Single-residue variants of a minibinder against a DUF4168 protein

The target was a DUF4168 domain-containing protein from Bacteroidota.

Target sequence: MTYKHKILTLLTSILIFSPAFSQNNPPPQKSPVEIAAEQADRLQIDLKLNDYQTFLADSVLQANIAGVTQEFERMRAGGMQNPDSYREVQNKWRIKTEEAFEKFMTTEQFDRYLRISGVSAKDRKKRLEKKEGVK

Starting binder sequence: MTEKEKGVVKGLERSVERLIAIHKSKGEVSEEEIQYFINRIALQAGFSGISLSELKKLMRGSKKLQKIIKLLKESGQTEAYNKLHNFIYS

Modelled complex:
Amino acid sequence: MTYKHKILTLLTSILIFSPAFSQNNPPPQKSPVEIAAEQADRLQIDLKLNDYQTFLADSVLQANIAGVTQEFERMRAGGMQNPDSYREVQNKWRIKTEEAFEKFMTTEQFDRYLRISGVSAKDRKKRLEKKEGVK
Amino acid sequence: MTEKEKGVVKGLERSVERLIAIHKSKGEVSEEEIQYFINRIALQAGFSGISLSELKKLMRGSKKLQKIIKLLKESGQTEAYNKLHNFIYS
């Protein structure tokens, strides 16, 4: 059993919120709050979050997954948007999630979060120097 | 209960389970943790299209919510208990 399979599943779950513009299938059966709960459980294991940090991560994910879902529904109701618009919404909410996690995670936990999210070592170093107040 | 309502309730119950875990590990749940949970119920009502009144009604039927309310009362966490109980039953 490897954490890479769990990490991939977490990232795949985030991508599942991209509605069926790349698939003609309906949205995932699980609600945004259910998906957020599962993702928070994965993060607790992978980042060694305490129970309070996990509770906060779950709350952040619930809000942000619901926000992405609402924006995608608005786009579908107004006519199918091009893929760039969907990616922009996904990026917006990814950034919001990162900013929230940065506030309650330790530097080590947040570095690990960025690493499993695919952020380069160079970009992580720059980001974490800012968090610690180093130029 | 609709499938949407079931999913929202299930997700919120997972948050309740985390509050129960916090209580088990620290012996208490702070008012701040309760306030975060309350805020999430209100937020999910706004996003899901389920009214806050209806969502509170659904949560009153949750065995897990009743468990944390009981734990707060039995542990003497009066302020946290009042905050959660008054919100859910208001």
């Amino acid at each position: 059993m490897t954490y890479k399979h769990k990490i991939l599943t977490l990232l795949t779950s985030i991508l599942i919120f991209s509605p069926a513009f790349s698939q003609n299938n309906p949205p995932p059966q699980k609600s945004p709050v259910e998906i957020a709960a599962e993702q928070a459980d994965r993060l607790q294991i992978d980042l060694k979050l305490n129970d309070y940090q996990t509770f906060l991560a779950d709350s952040v994910l619930q809000a942000n997954i619901a926000g992405v879902t609402q924006e995608f529904e608005r786009m579908r109701a107004g006519g199918m948007q091009n893929p760039d618009s969907y990616r922009e919404v996904q990026n917006k909410w990814r950034i919001k999630t990162e900013e929230a996690f940065e506030k309650f995670m330790t530097t080590e936990q947040f570095d690990r979060y960025l690493r499993i999210s695919g952020v380069s070592a160079k970009d992580r170093k720059k980001r974490l120097e800012k968090k610690e107040g180093v130029k | 209960m609709t499938e949407k309502e079931k999913g929202v309730v299930k997700g919120l119950e997972r948050s309740v389970e985390r509050l129960i875990a916090i209580h088990k590990s620290k012996g208490e749940v702070s008012e701040e943790e309760i306030q975060y949970f309350i805020n999430r119920i209100a937020l999910q009502a706004g996003f899901s299209g389920i009214s806050l009144s209806e969502l509170k009604k659904l949560m009153r039927g949750s065995k897990k919510l009743q468990k944390i309310i009981k734990l707060l009362k039995e542990s003497g966490q009066t302020e946290a208990y009042n905050k959660l109980h008054n919100f859910i039953y208001s």

All structures and binding changes described here were computed predictions, not measurements.

The E33A swap, in binder helix 2, was predicted to be very helpful. Glu33 had rested against target Tyr52, whereas alanine only grazed Tyr52 and Phe55, and binder Glu32 gained a hydrogen bond to Tyr52. Removing a long, charged side chain may have eased the fit beside these aromatic rings. This variant became the working design.

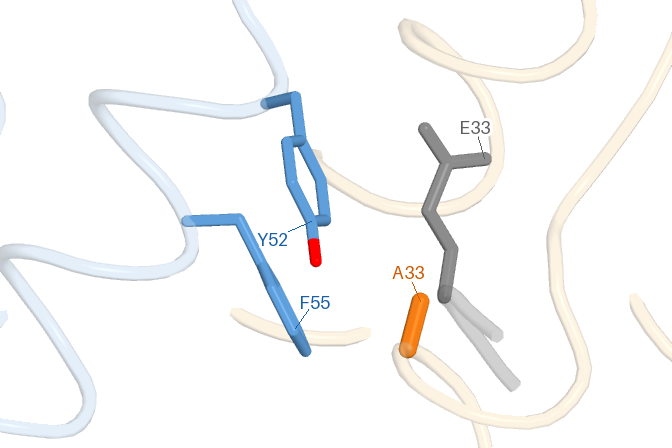
E33A beside target Tyr52 and Phe55, with the old side chain in gray, the new one in orange and target residues in blue. The close-ups each come from a single predicted structure, whose polar contacts are dashed; only those that persist from model to model count as bonds in the text.

At the neighboring position, E32I left predicted binding about the same and was not kept. Isoleucine gave up the hydrogen bond to target Tyr52 and hardly reached the ring, suggesting that this bond contributed little.

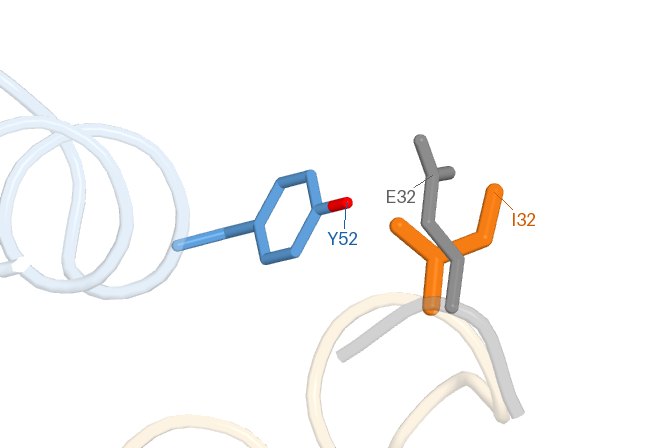
E32I beside target Tyr52.

With L19E, in helix 1, the binder ranked far worse. Leu19 had lain against target Phe55, and the variant could not be placed reliably on the target. The likely cause was a charge introduced where the ring needed a nonpolar partner.

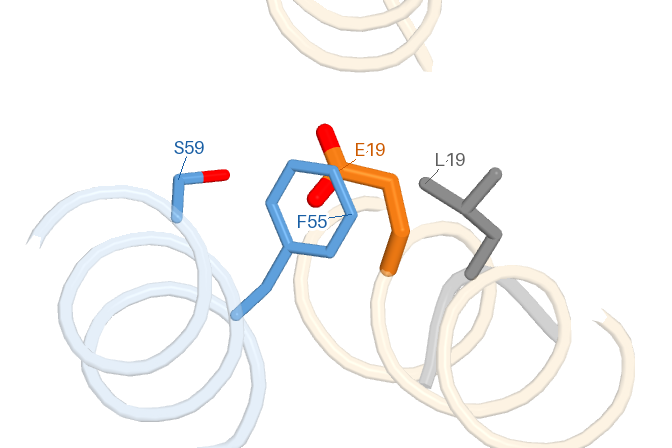
L19E laid onto the earlier design's pose, with target Phe55 and Ser59.

The helix 2 swap F37V was expected to reduce affinity sharply. Phe37 had only brushed target Phe55, yet valine left the binding mode uncertain. So slight a contact did not explain the loss, although the large ring may also have supported the binder's own fold.

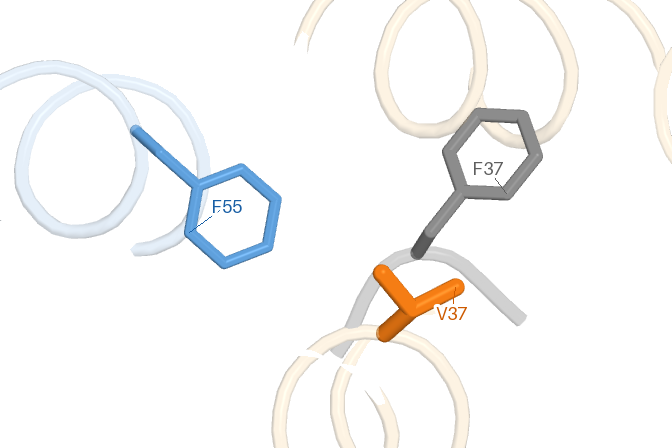
F37V with target Phe55.

G7Y, early in helix 1, was predicted to be harmful. Gly7 had formed a backbone hydrogen bond with target Ser31, while tyrosine instead leaned on target Pro28 and Glu34. These contacts apparently did not make up for the close backbone approach that glycine allowed.

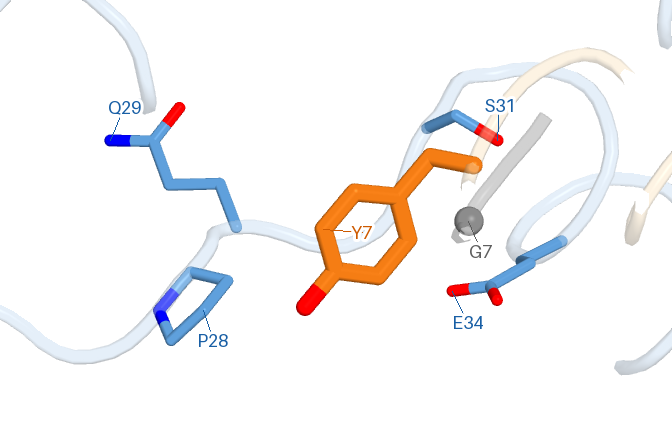
G7Y with target Pro28, Gln29, Ser31 and Glu34.

After Y36I in helix 2, predicted binding was much stronger. Tyr36 had contacted target Phe55 and Leu56, and isoleucine retained only Phe55. Binder Leu12 now reached target Val33, while binder Glu32 lost its hydrogen bond to target Tyr52. The smaller hydrophobic side chain may have let the helices settle better against the target. The swap joined E33A in the working design.

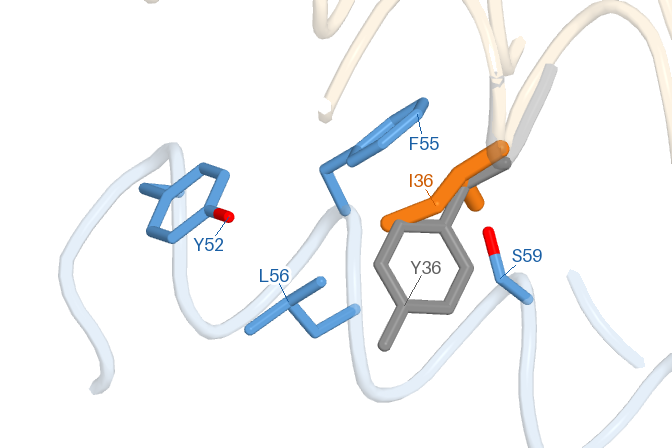
Y36I with target Tyr52, Phe55, Leu56 and Ser59.

The R18G variant, altered in helix 1, ranked far worse. Arg18 had formed salt bridges with target Asp41 and Asp58, hydrogen-bonded to the backbone of Ala37, and lain along Thr54, Phe55 and Asp58. Glycine had no side chain to supply this network and may also have loosened the helix. No dependable binding arrangement emerged.

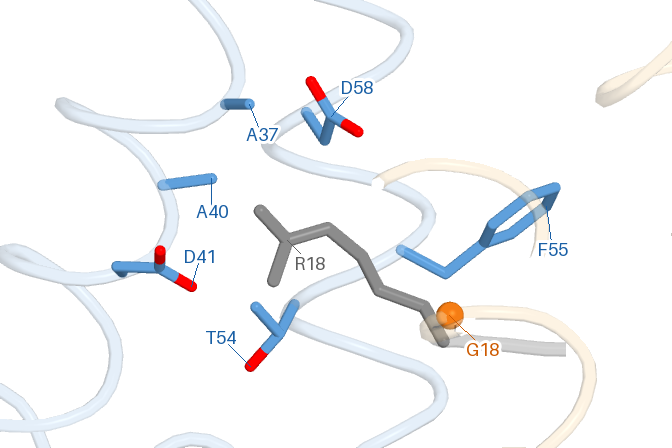
R18G laid onto the earlier design's pose, with target Ala37, Asp41, Thr54, Phe55 and Asp58.

One helical turn earlier, R14L weakened predicted binding. Leucine preserved the contact with target Ala37 and added Glu34, but could not form arginine's salt bridge to Asp41. A new salt bridge from binder Lys10 to target Glu34 and a hydrogen bond from binder Ser25 to target Asp51 apparently failed to compensate.

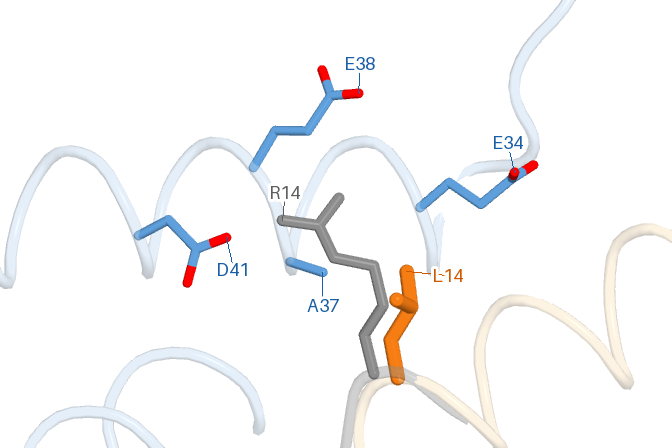
R14L with target Glu34, Ala37, Glu38 and Asp41.

F47L, in helix 2, was predicted to be harmless but offered no gain, and it was set aside. Phe47 had sat against target Ala66 and Gln70, and leucine met Pro32 and Ala66, so an aromatic ring seemed unnecessary here.

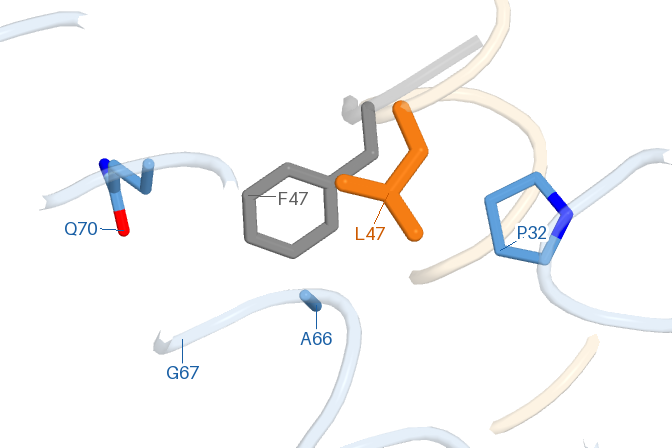
F47L with target Pro32, Ala66, Gly67 and Gln70.

Near the binder's N terminus, E3Y ranked about level with the working design and was not adopted. Glu3 had no consistent partner on the target, and tyrosine merely skimmed target Pro28 and Gln29.

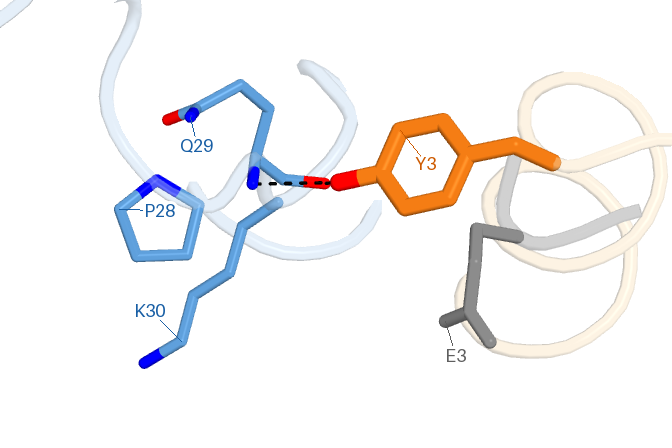
E3Y with target Pro28, Gln29 and Lys30.

E3F was expected to leave affinity essentially unchanged and was also left out. Unlike glutamate, phenylalanine settled against target Pro28, but this peripheral contact seemed to be worth little.

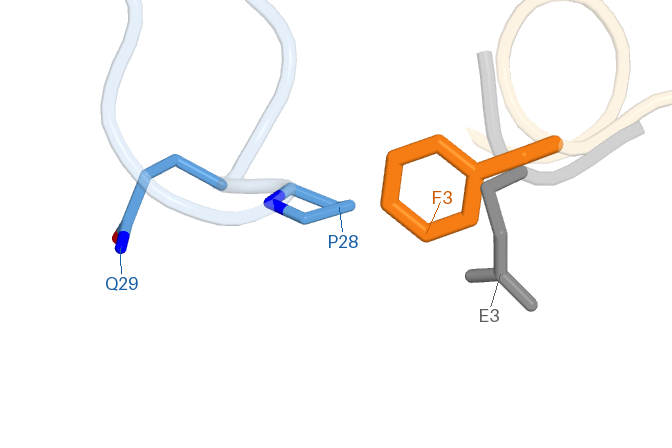
E3F with target Pro28 and Gln29.

The R14W swap was predicted to be very harmful. Tryptophan lay against target Ala37 and Glu38, and the salt bridge to Asp41 was lost. A bulky, uncharged ring probably suited this acidic stretch even less than leucine had.

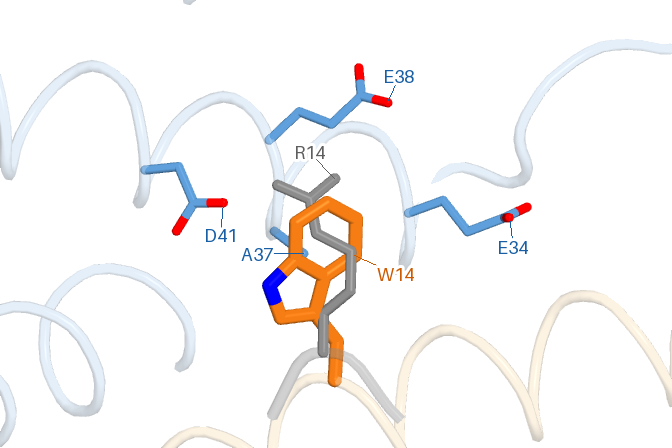
R14W with target Glu34, Ala37, Glu38 and Asp41.

At the same position, R14I ranked worse than the working design. Isoleucine held only target Ala37, while binder Lys10 and Ser25 gained the polar contacts seen with R14L. All three replacements for Arg14 lost both the bridge to target Asp41 and the contact between binder Leu12 and target Val33, suggesting that arginine helped position helix 1 as well as matching the local charge.

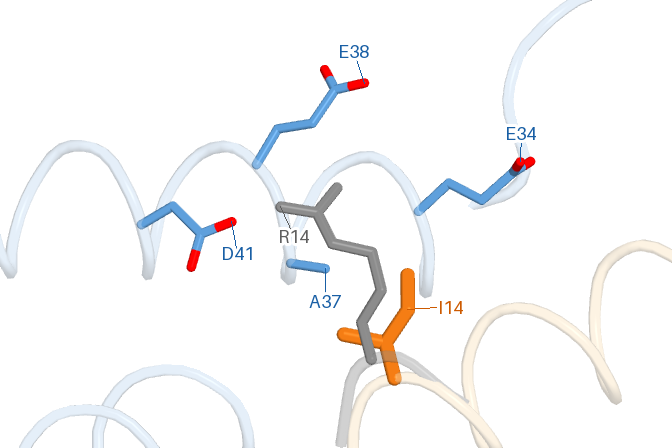
R14I with target Glu34, Ala37, Glu38 and Asp41.

Farther along helix 1, A21H was expected to reduce affinity. Alanine had fitted against target Asp51, which the larger histidine scarcely contacted. The site may have offered room for little more than a methyl group.

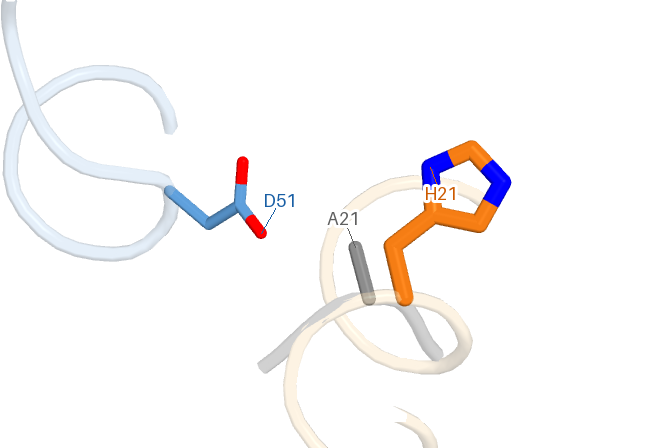
A21H with target Asp51.

With F47N, predicted binding was about unchanged, and the working design kept Phe47. Asparagine maintained the contact with target Ala66 but not Gln70. Together with F47L, this implied that the position tolerated both smaller and more polar side chains.

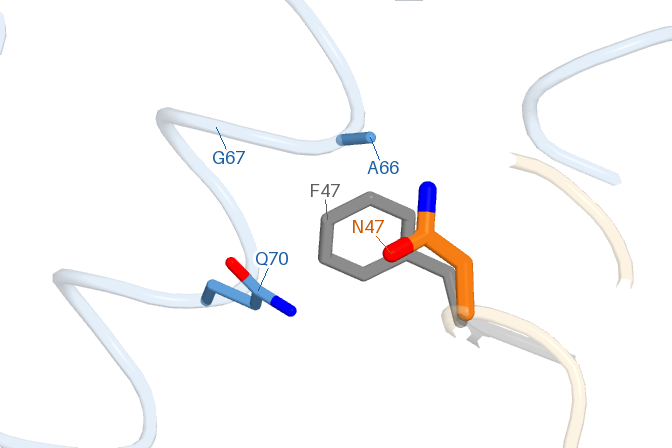
F47N with target Ala66, Gly67 and Gln70.

G11L, in helix 1, made predicted binding much weaker. Gly11 had only lightly touched target Val33 and Glu34. Leucine pressed against Val33, but binder Leu12, Ala21 and Phe37 lost their respective contacts with target Val33, Asp51 and Phe55. Such scattered losses suggested that the added bulk shifted the binder across the whole site.

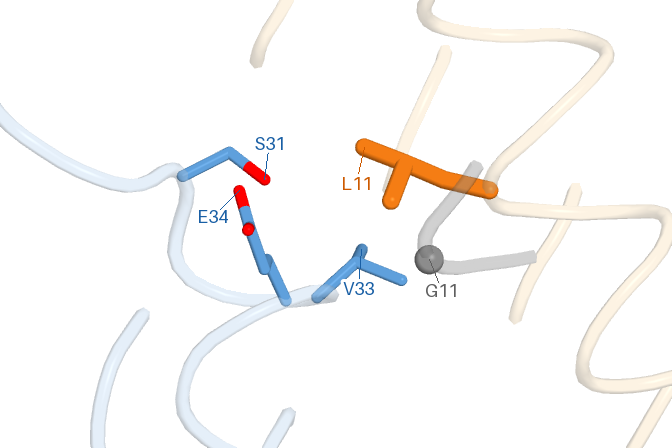
G11L with target Ser31, Val33 and Glu34.

The F37Y swap was predicted to be harmless, though it was not carried forward. Phe37 by now rested against target Phe55, and tyrosine did the same. Set beside the earlier valine variant, this pointed to a preference for a large ring, with or without a hydroxyl.

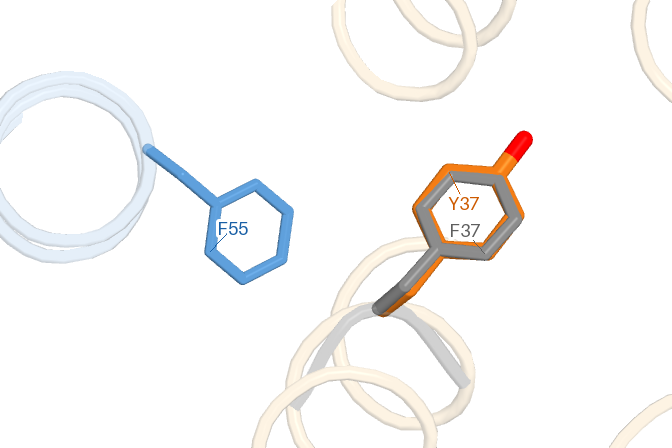
F37Y with target Phe55.

R40D, in helix 2, was expected to enhance affinity and entered the working design. Both side chains lay against target Ser59 and Gln62. Arginine had hydrogen-bonded to the backbone of Ser59, whereas aspartate bonded to its side chain. A short carboxylate may have been a better match for the serine hydroxyl, although the effects of length and charge could not be separated.

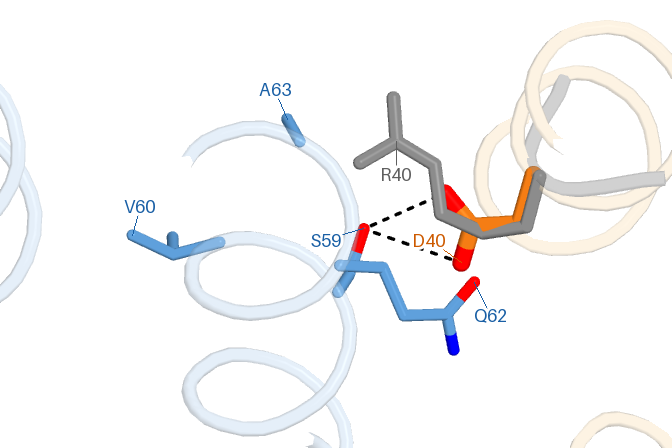
R40D with target Ser59, Val60, Gln62 and Ala63.

The best design overall was E33A/Y36I/R40D, which ranked far better than the starting binder and had a confidently predicted interface.

Final binder sequence: MTEKEKGVVKGLERSVERLIAIHKSKGEVSEEAIQIFINDIALQAGFSGISLSELKKLMRGSKKLQKIIKLLKESGQTEAYNKLHNFIYS

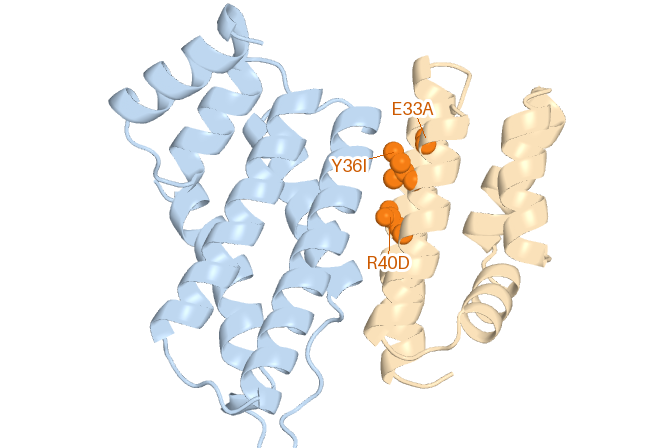
The whole final complex, with the target in pale blue, the binder in pale orange and side chains that differ from the start as orange spheres.

Taken together, the predictions favored arginines at binder positions 14 and 18, facing the acidic patch formed by target Asp41 and Asp58. They also favored a hydrophobic cluster around target Phe55, made up of binder Leu19, the untested Ile22, a compact Ile36 and an aromatic ring at position 37. Small residues were preferred where the binder approached closely, with glycine at 7 and 11 and alanine at 21 and 33, while Asp40 provided a short hydrogen-bonding partner for target Ser59.

Binder positions 3, 32 and 47 tolerated the swaps tried without gaining from them. The predictions disfavored replacing Arg14 or Arg18 with uncharged residues, placing glutamate near the target's aromatic patch at binder position 19 or 33, shrinking the side chain at 37, and adding bulk at 7, 11 or 21.